Client: What is the starting design, and how does it sit on the target?

Consultant: It is a nanobody against a PemK/MazF family type II toxin from a Verrucomicrobiota bacterium.

Target: MRLELFSSVREGDQPNLVCLQNSKLTALPTVLVCPLKESMAMTPLRVRFSLGGKDWVVACDLLRPIHRQGLRPMGYLDEKTSVEIVQTFLRILPGPFAEAGLRPGFRYERRGR

Starting nanobody: QVQLVESGGGLVQAGGSLRLSCAASGFTFDDYYTHWYRQAPGKEREWVAAIHRISGDTHYADSVKGRFTISRDNAKNTVYLQMNSLKPEDTAVYYCNVNEVTRDNQLLSYWGQGTQVTVSA

Structure prediction before any mutation:
Amino acid sequence: MRLELFSSVREGDQPNLVCLQNSKLTALPTVLVCPLKESMAMTPLRVRFSLGGKDWVVACDLLRPIHRQGLRPMGYLDEKTSVEIVQTFLRILPGPFAEAGLRPGFRYERRGR
Amino acid sequence: QVQLVESGGGLVQAGGSLRLSCAASGFTFDDYYTHWYRQAPGKEREWVAAIHRISGDTHYADSVKGRFTISRDNAKNTVYLQMNSLKPEDTAVYYCNVNEVTRDNQLLSYWGQGTQVTVSA
């Protein structure tokens, strides 16, 4: 699974958005995106990674809808980073979805009941 | 060696139609977008449309949506831009471009030489 990168700027070769929307939801006029930039304050809901030889940060906590119209597709992020971004985003959701977003190795078992 | 070759440009009257082609060769991968850009004299290059080789997903700039259609024929490794209801402001050199993010997170970009489109009033 690889997340799609977009640019909301009409020129340049660098993305500024990561799309977290299910790719099968093609009829919607908006897409859910998180901002992506070279410098941003780190929090537990943000992911740092390397792209094009530079360090980048995705802010999963700044998820918002944006109109699909005019976005330039800039390719797809690598699978490892894409999974990390989704896992980090899932920590925002309530109940069992937040637990699915925890780092690998975490398991919840109901024992002694 | 990667090559992109545009064709199909020419002179047409306003309201007319043209179909541009972008033939690709030398690629060893298939998971990429092909884009069309255009550049009018004295202006910055403007993004026009994109299509994904595998999924067929399409994207358009607002200025051409509803008038231009991007399509692909993967058997011929060719991408097309059908341009209808042409206006004088569509006059430009049209370029095809392939962008890729590699598995080691490099940003690659390949360009053709361009084809001239002139729309007379």

Numbering is sequential along each chain. All structures and binding effects here are computed, not measured.

The binder's Y33, H35, A50 and H59 gather around target P73, while its framework Y37 and W47 meet target R72. Binder D31 forms a salt bridge with target R2, and CDR3 lies against target L51, G52 and D78. Each variant is compared with the reference, the best design so far.

Client: Take S55T/N99V/N105R. Binder S55 has no steady contact, N99 grazes target M74, and N105 hydrogen-bonds to target S50, G52 and D78. Is this variant a stronger binder?

Consultant: Yes, it is predicted to be far stronger, and becomes the reference. R105 keeps the backbone bonds and forms a salt bridge with target D78, while V99 packs against target M74. Charge pairing and hydrophobic contact probably help, though neither is isolated.

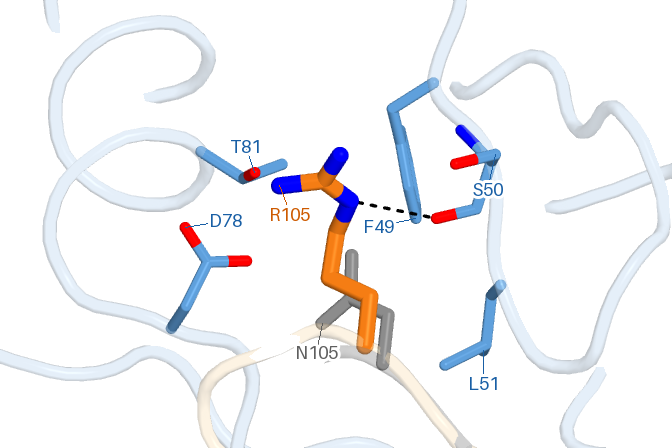
N105R beside target S50, L51 and D78, with the old side chain gray, the new one orange and target residues blue. Here and below, any dashes link polar atoms that lie close in one sampled model; the text counts only contacts that most of the models share.

Client: In T102S/D104N/R105N, only R105 has a steady partner, notably target D78. I need a binder at least as good as the reference. Does this clear that bar?

Consultant: No, it is predicted to fall far short, with no reliable placement on the target. Removing the arginine's charge is a plausible cause.

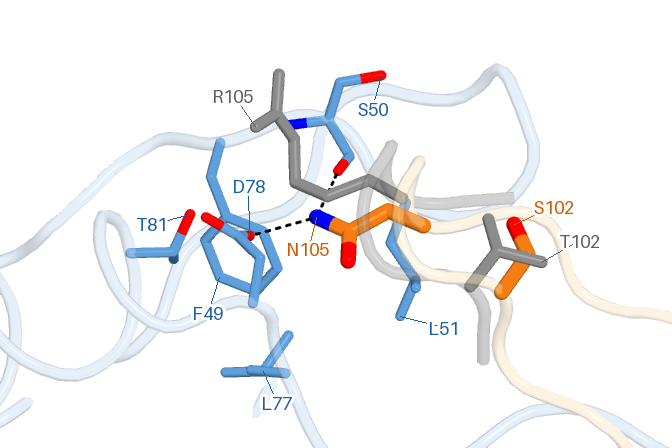
R105N and T102S with target S50, L51 and D78.

Client: D30S/V99I/D104N/R105N changes two aspartates without steady contacts, the valine on target M74 and that arginine. Is binding lost?

Consultant: Yes, predicted binding declines. I99 still packs on target M74, but N105 offers target D78 only a hydrogen bond, probably a poorer match for a carboxylate than a salt bridge.

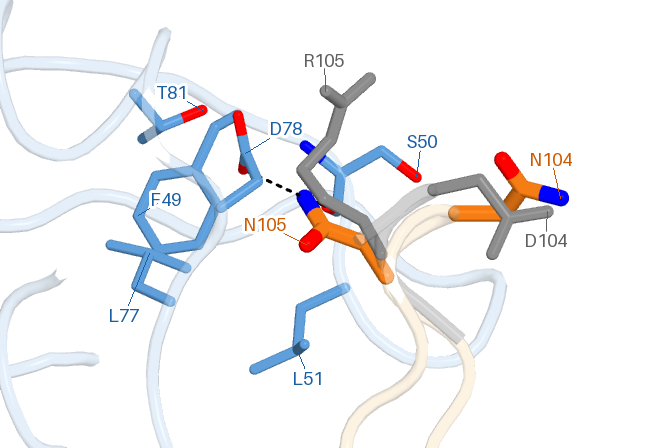
R105N and D104N with target S50, L51 and D78.

Client: T55S/V99T/R105N/Q106D alters the noncontacting T55, the partners of target M74 and D78, and Q106, which brushes target L51 and G52. Should it bind worse than the reference?

Consultant: Yes, far worse in the prediction. T99 scarcely reaches target M74 and the salt bridge disappears. Polar threonine may suit methionine less well than valine does.

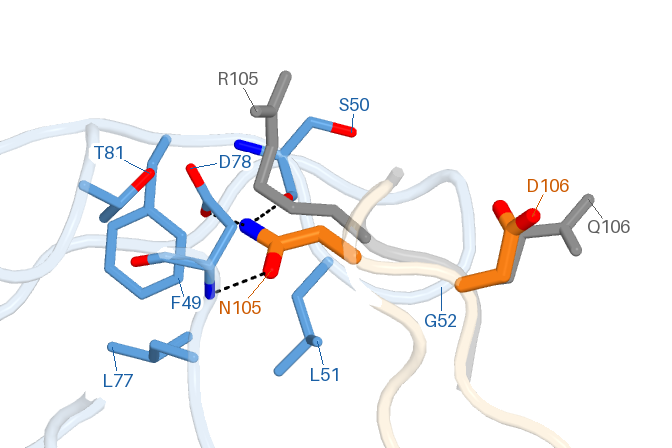
R105N and Q106D with target L51, G52 and D78.

Client: D30S/D104N/R105N/S109A changes both free aspartates, the arginine on target D78, and S109, which hydrogen-bonds to target D13. Does it improve recognition?

Consultant: No, predicted recognition worsens greatly. A109 still touches target D13 but without the hydrogen bond, and the salt bridge goes too. Either loss could contribute.

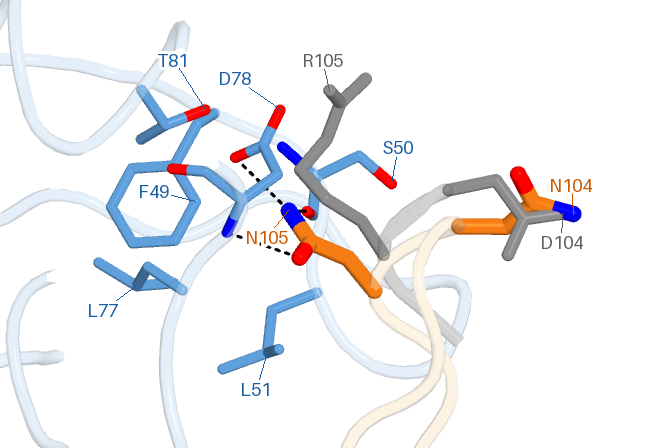
R105N and D104N with target S50, D78 and T81.

Client: Consider H35R/R103G/L107F/S109T. H35 bonds to target P73's backbone, R103 lies against target R2, L107 against target Q14 and L51, and S109 bonds to target D13. Is it stronger?

Consultant: No, it is predicted to be much weaker, and no dependable pose emerges. Arginine may crowd target P73, or glycine may loosen CDR3, but these are guesses.

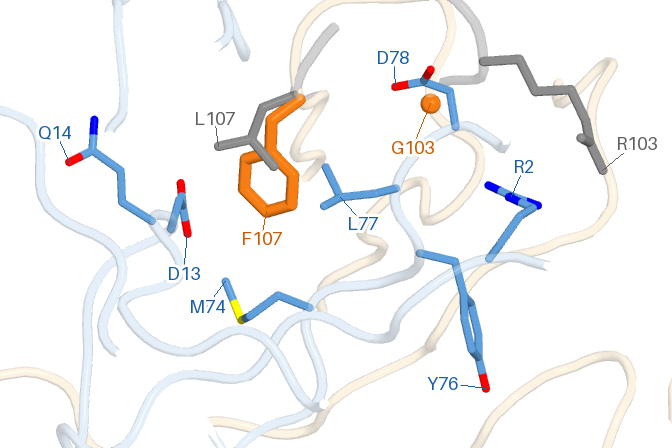
L107F and R103G laid onto the reference pose, near target R2, D13 and Q14.

Client: In D30S/E100A/L107I/S109A, D30 and E100 lack steady contacts, L107 meets target Q14 and L51, and S109 bonds to target D13. Does it at least match the reference?

Consultant: Yes, it is predicted to surpass it, and becomes the new reference. I107 packs on target D13, L51 and G52, and A100 grazes target M74. The branched side chain may fit better, and shedding two acids may help near target D13 and D78. Since D30S and S109A appear here too, their earlier setback more likely reflects R105N or D104N.

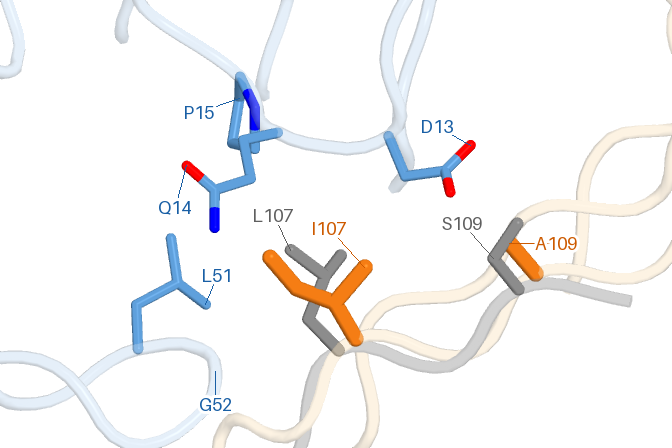
L107I and S109A with target D13, L51 and G52.

Client: D31R/Y33D/H35F/R105Y replaces the partners of target R2, E4, P73 and D78, respectively. R105 now also bonds to target T81. Is binding lost?

Consultant: Yes, predicted binding drops sharply, leaving no credible pose. R31 would face target R2 and D33 target E4, so charge repulsion is a likely contributor.

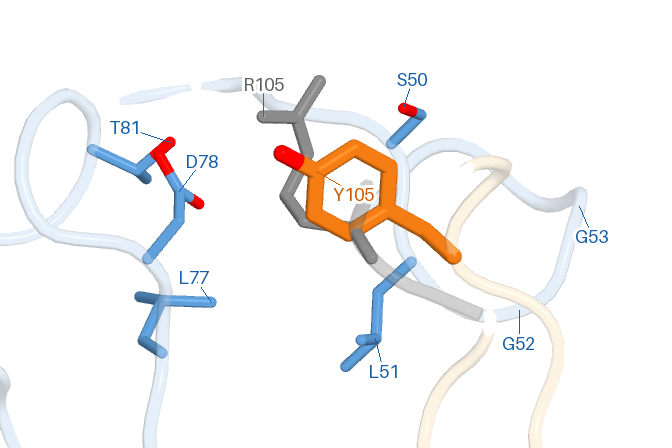
R105Y laid onto the reference pose, near target S50, L51 and D78.

Client: With Y33F/D57I/V101L, Y33 hydrogen-bonds to target E4, D57 brushes target Y76, and V101 packs on target L5. Should we expect worse binding?

Consultant: Yes, worse than the reference. F33 and L101 gain packing on target Y76, and binder E44 pairs with target R10. However, phenylalanine lacks the hydroxyl to bond with target E4, and R105 loses one bond to target S50. Those polar losses may outweigh the gains.

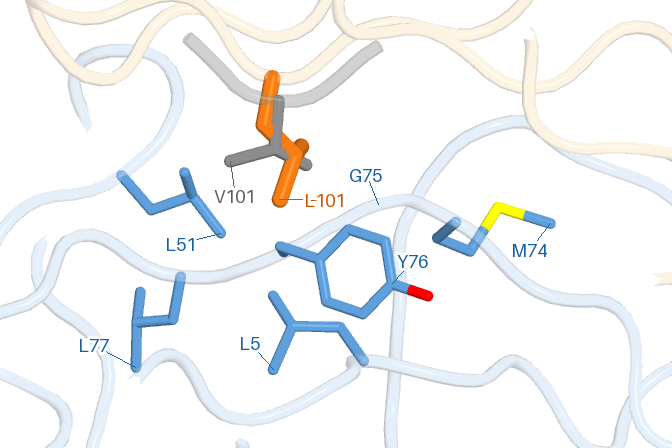
V101L with target L5, G75 and Y76.

Client: A50Q/V99F/R103L/Q106G changes residues packed on target P73, M74 and R2, plus one skimming target G52 and G53. Does recognition improve?

Consultant: No, predicted recognition is far poorer, and the placement is uncertain. Glutamine and phenylalanine may be too large where alanine and valine already reach the target.

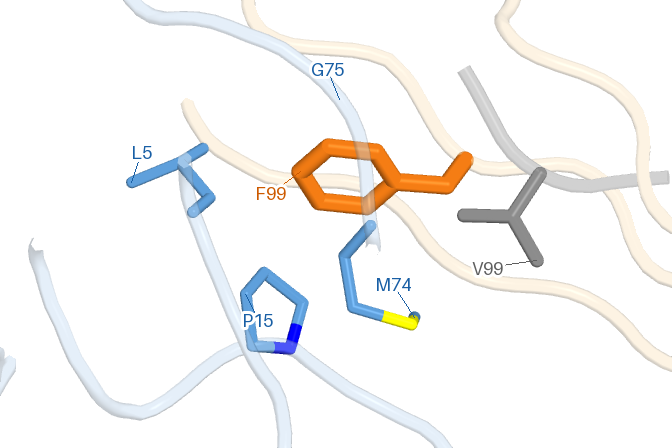
V99F with target L5, P15 and M74.

Client: In V99I/A100G/R105N/L108E, V99 and, lightly, A100 touch target M74, R105 pairs with target D78, and L108 has no steady partner. Is it a stronger binder?

Consultant: No, the prediction is far weaker. I99 adds contact with target D13, but N105 gives up the salt bridge and contacts with target L77 and T81. The arginine's reach seems to matter alongside its charge, though glycine could also unsettle the loop.

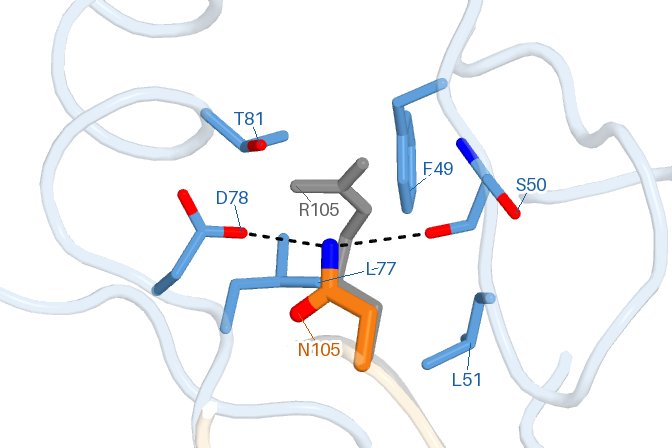
R105N with target L77, D78 and T81.

Client: T55S/V99T/R105N/I107L changes the noncontacting T55, the partners of target M74 and D78, and I107 on target D13, L51 and G52. Does it clear the reference's bar?

Consultant: No, it is predicted to fall short. T99 keeps its packing this time, but L107 no longer meets target D13. The missing salt bridge is again a likely factor.

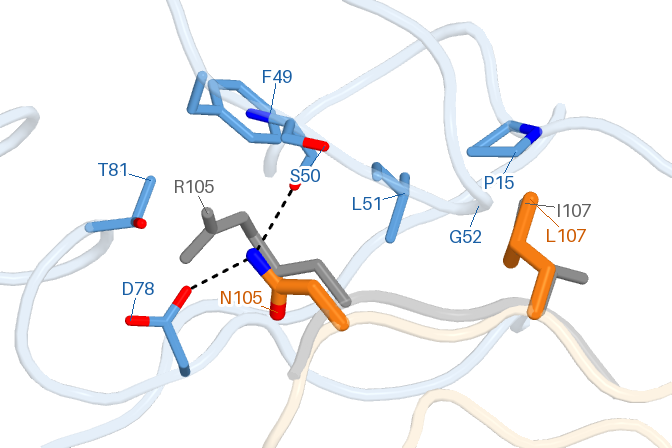
R105N and I107L with target L51, G52 and D78.

Client: Y33R/V101I/R105P replaces the residues on target E4, L5 and D78. R105 also bonds backbone to backbone with target G52. Is binding lost?

Consultant: Yes, a steep decline is predicted, with no settled pose. Proline has neither a positive charge nor a backbone NH, so it could disrupt both kinds of pairing.

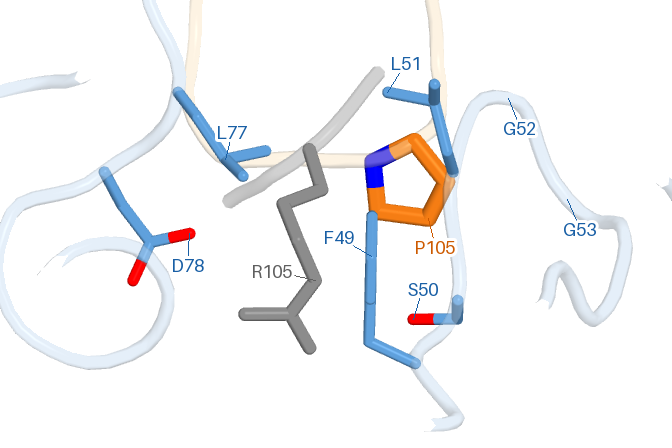
R105P laid onto the reference pose, near target S50, G52 and D78.

Client: V101Y/R105Y/A109H puts rings in place of the residues touching target L5, D78 and D13. Should it bind worse?

Consultant: Yes, far worse by prediction, and its position is unresolved. The rings may crowd CDR3, and tyrosine cannot replace the salt bridge.

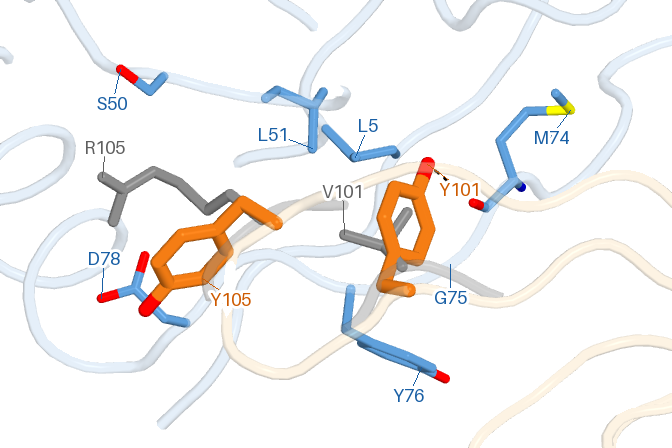
R105Y and V101Y with target L5, L51 and D78.

Client: D31L/A50Y/R105S alters the partners of target R2, P73 and D78. Does that improve recognition?

Consultant: No, predicted recognition is much worse, with no trustworthy pose. Both salt bridges lose their binder charge, and tyrosine may not fit beside target P73.

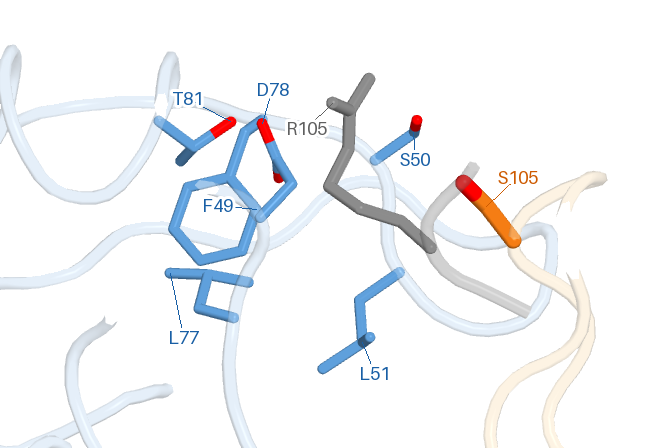
R105S laid onto the reference pose, near target S50, D78 and T81.

Client: D31R/V101I/R105Y changes the contacts with target R2, L5 and D78. Is this variant stronger?

Consultant: No, it is expected to be far weaker, and cannot be placed with confidence. Isoleucine is a modest change, so I suspect the reversed charge at 31 and the lost charge at 105.

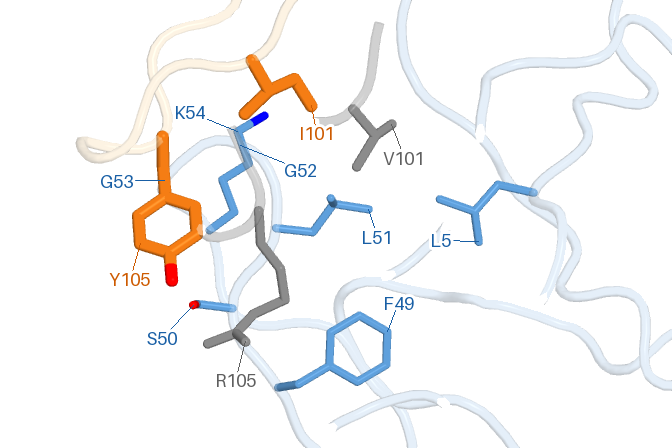
R105Y and V101I laid onto the reference pose, near target L5, S50 and L51.

Client: In V99M/V101W/R103L, the valines pack on target M74 and L5, and R103 sits against the like-charged target R2. Does it meet the bar?

Consultant: No, it is predicted to miss by a wide margin, without a convincing pose. Any relief of repulsion may be swamped by bulk at 99 and 101.

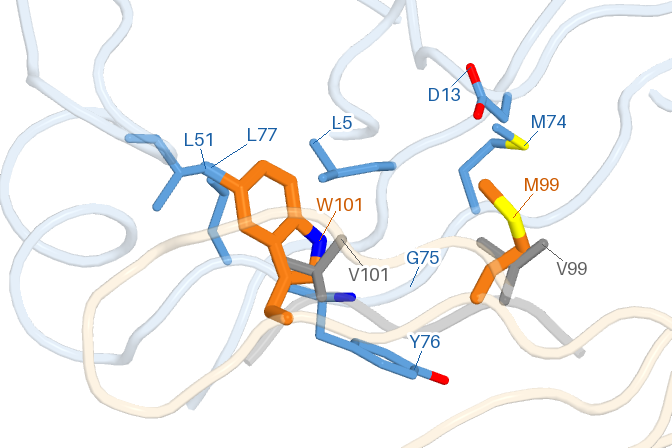
V101W and V99M with target L5, M74 and Y76.

Client: Which design is best overall?

Consultant: The one combining S55T/N99V/N105R with D30S/E100A/L107I/S109A. It is predicted to bind far better than the start, with moderate confidence in the interface.

Final nanobody: QVQLVESGGGLVQAGGSLRLSCAASGFTFSDYYTHWYRQAPGKEREWVAAIHRITGDTHYADSVKGRFTISRDNAKNTVYLQMNSLKPEDTAVYYCNVVAVTRDRQILAYWGQGTQVTVSA

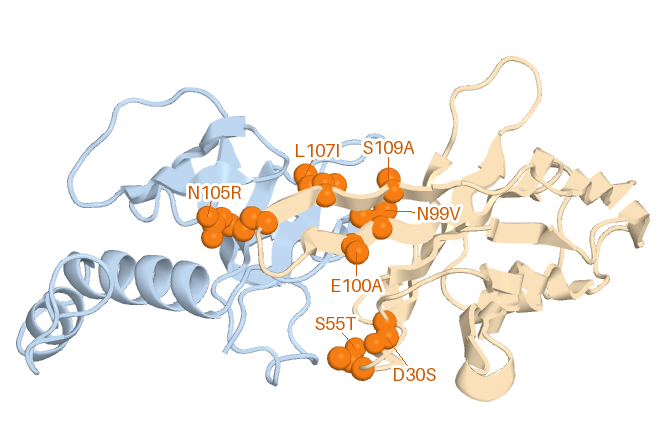
The final complex, with the target pale blue, the binder pale orange and side chains that differ from the start as orange spheres.

Client: So what does this target want from a binder?

Consultant: The predictions most consistently favor arginine at binder position 105, pairing with target D78 while its backbone bonds to target G52. Every variant replacing it fares worse, although mutations always come in groups, so individual credit is inferred.

They also favor compact hydrophobic side chains in CDR3: V99 on target M74, V101 on target L5, and I107 on target L51. Elsewhere they favor keeping an acid at 31 for target R2, tyrosine's hydroxyl at 33 for target E4, and H35 and a small A50 against target P73. Framework Y37 and W47 meet target R72 in both the starting and final designs, but are never varied.

The changes to avoid, by these predictions, are removing the charges at 31 or 105, facing target charges with new like ones, and adding bulk at 50, 99 or 101.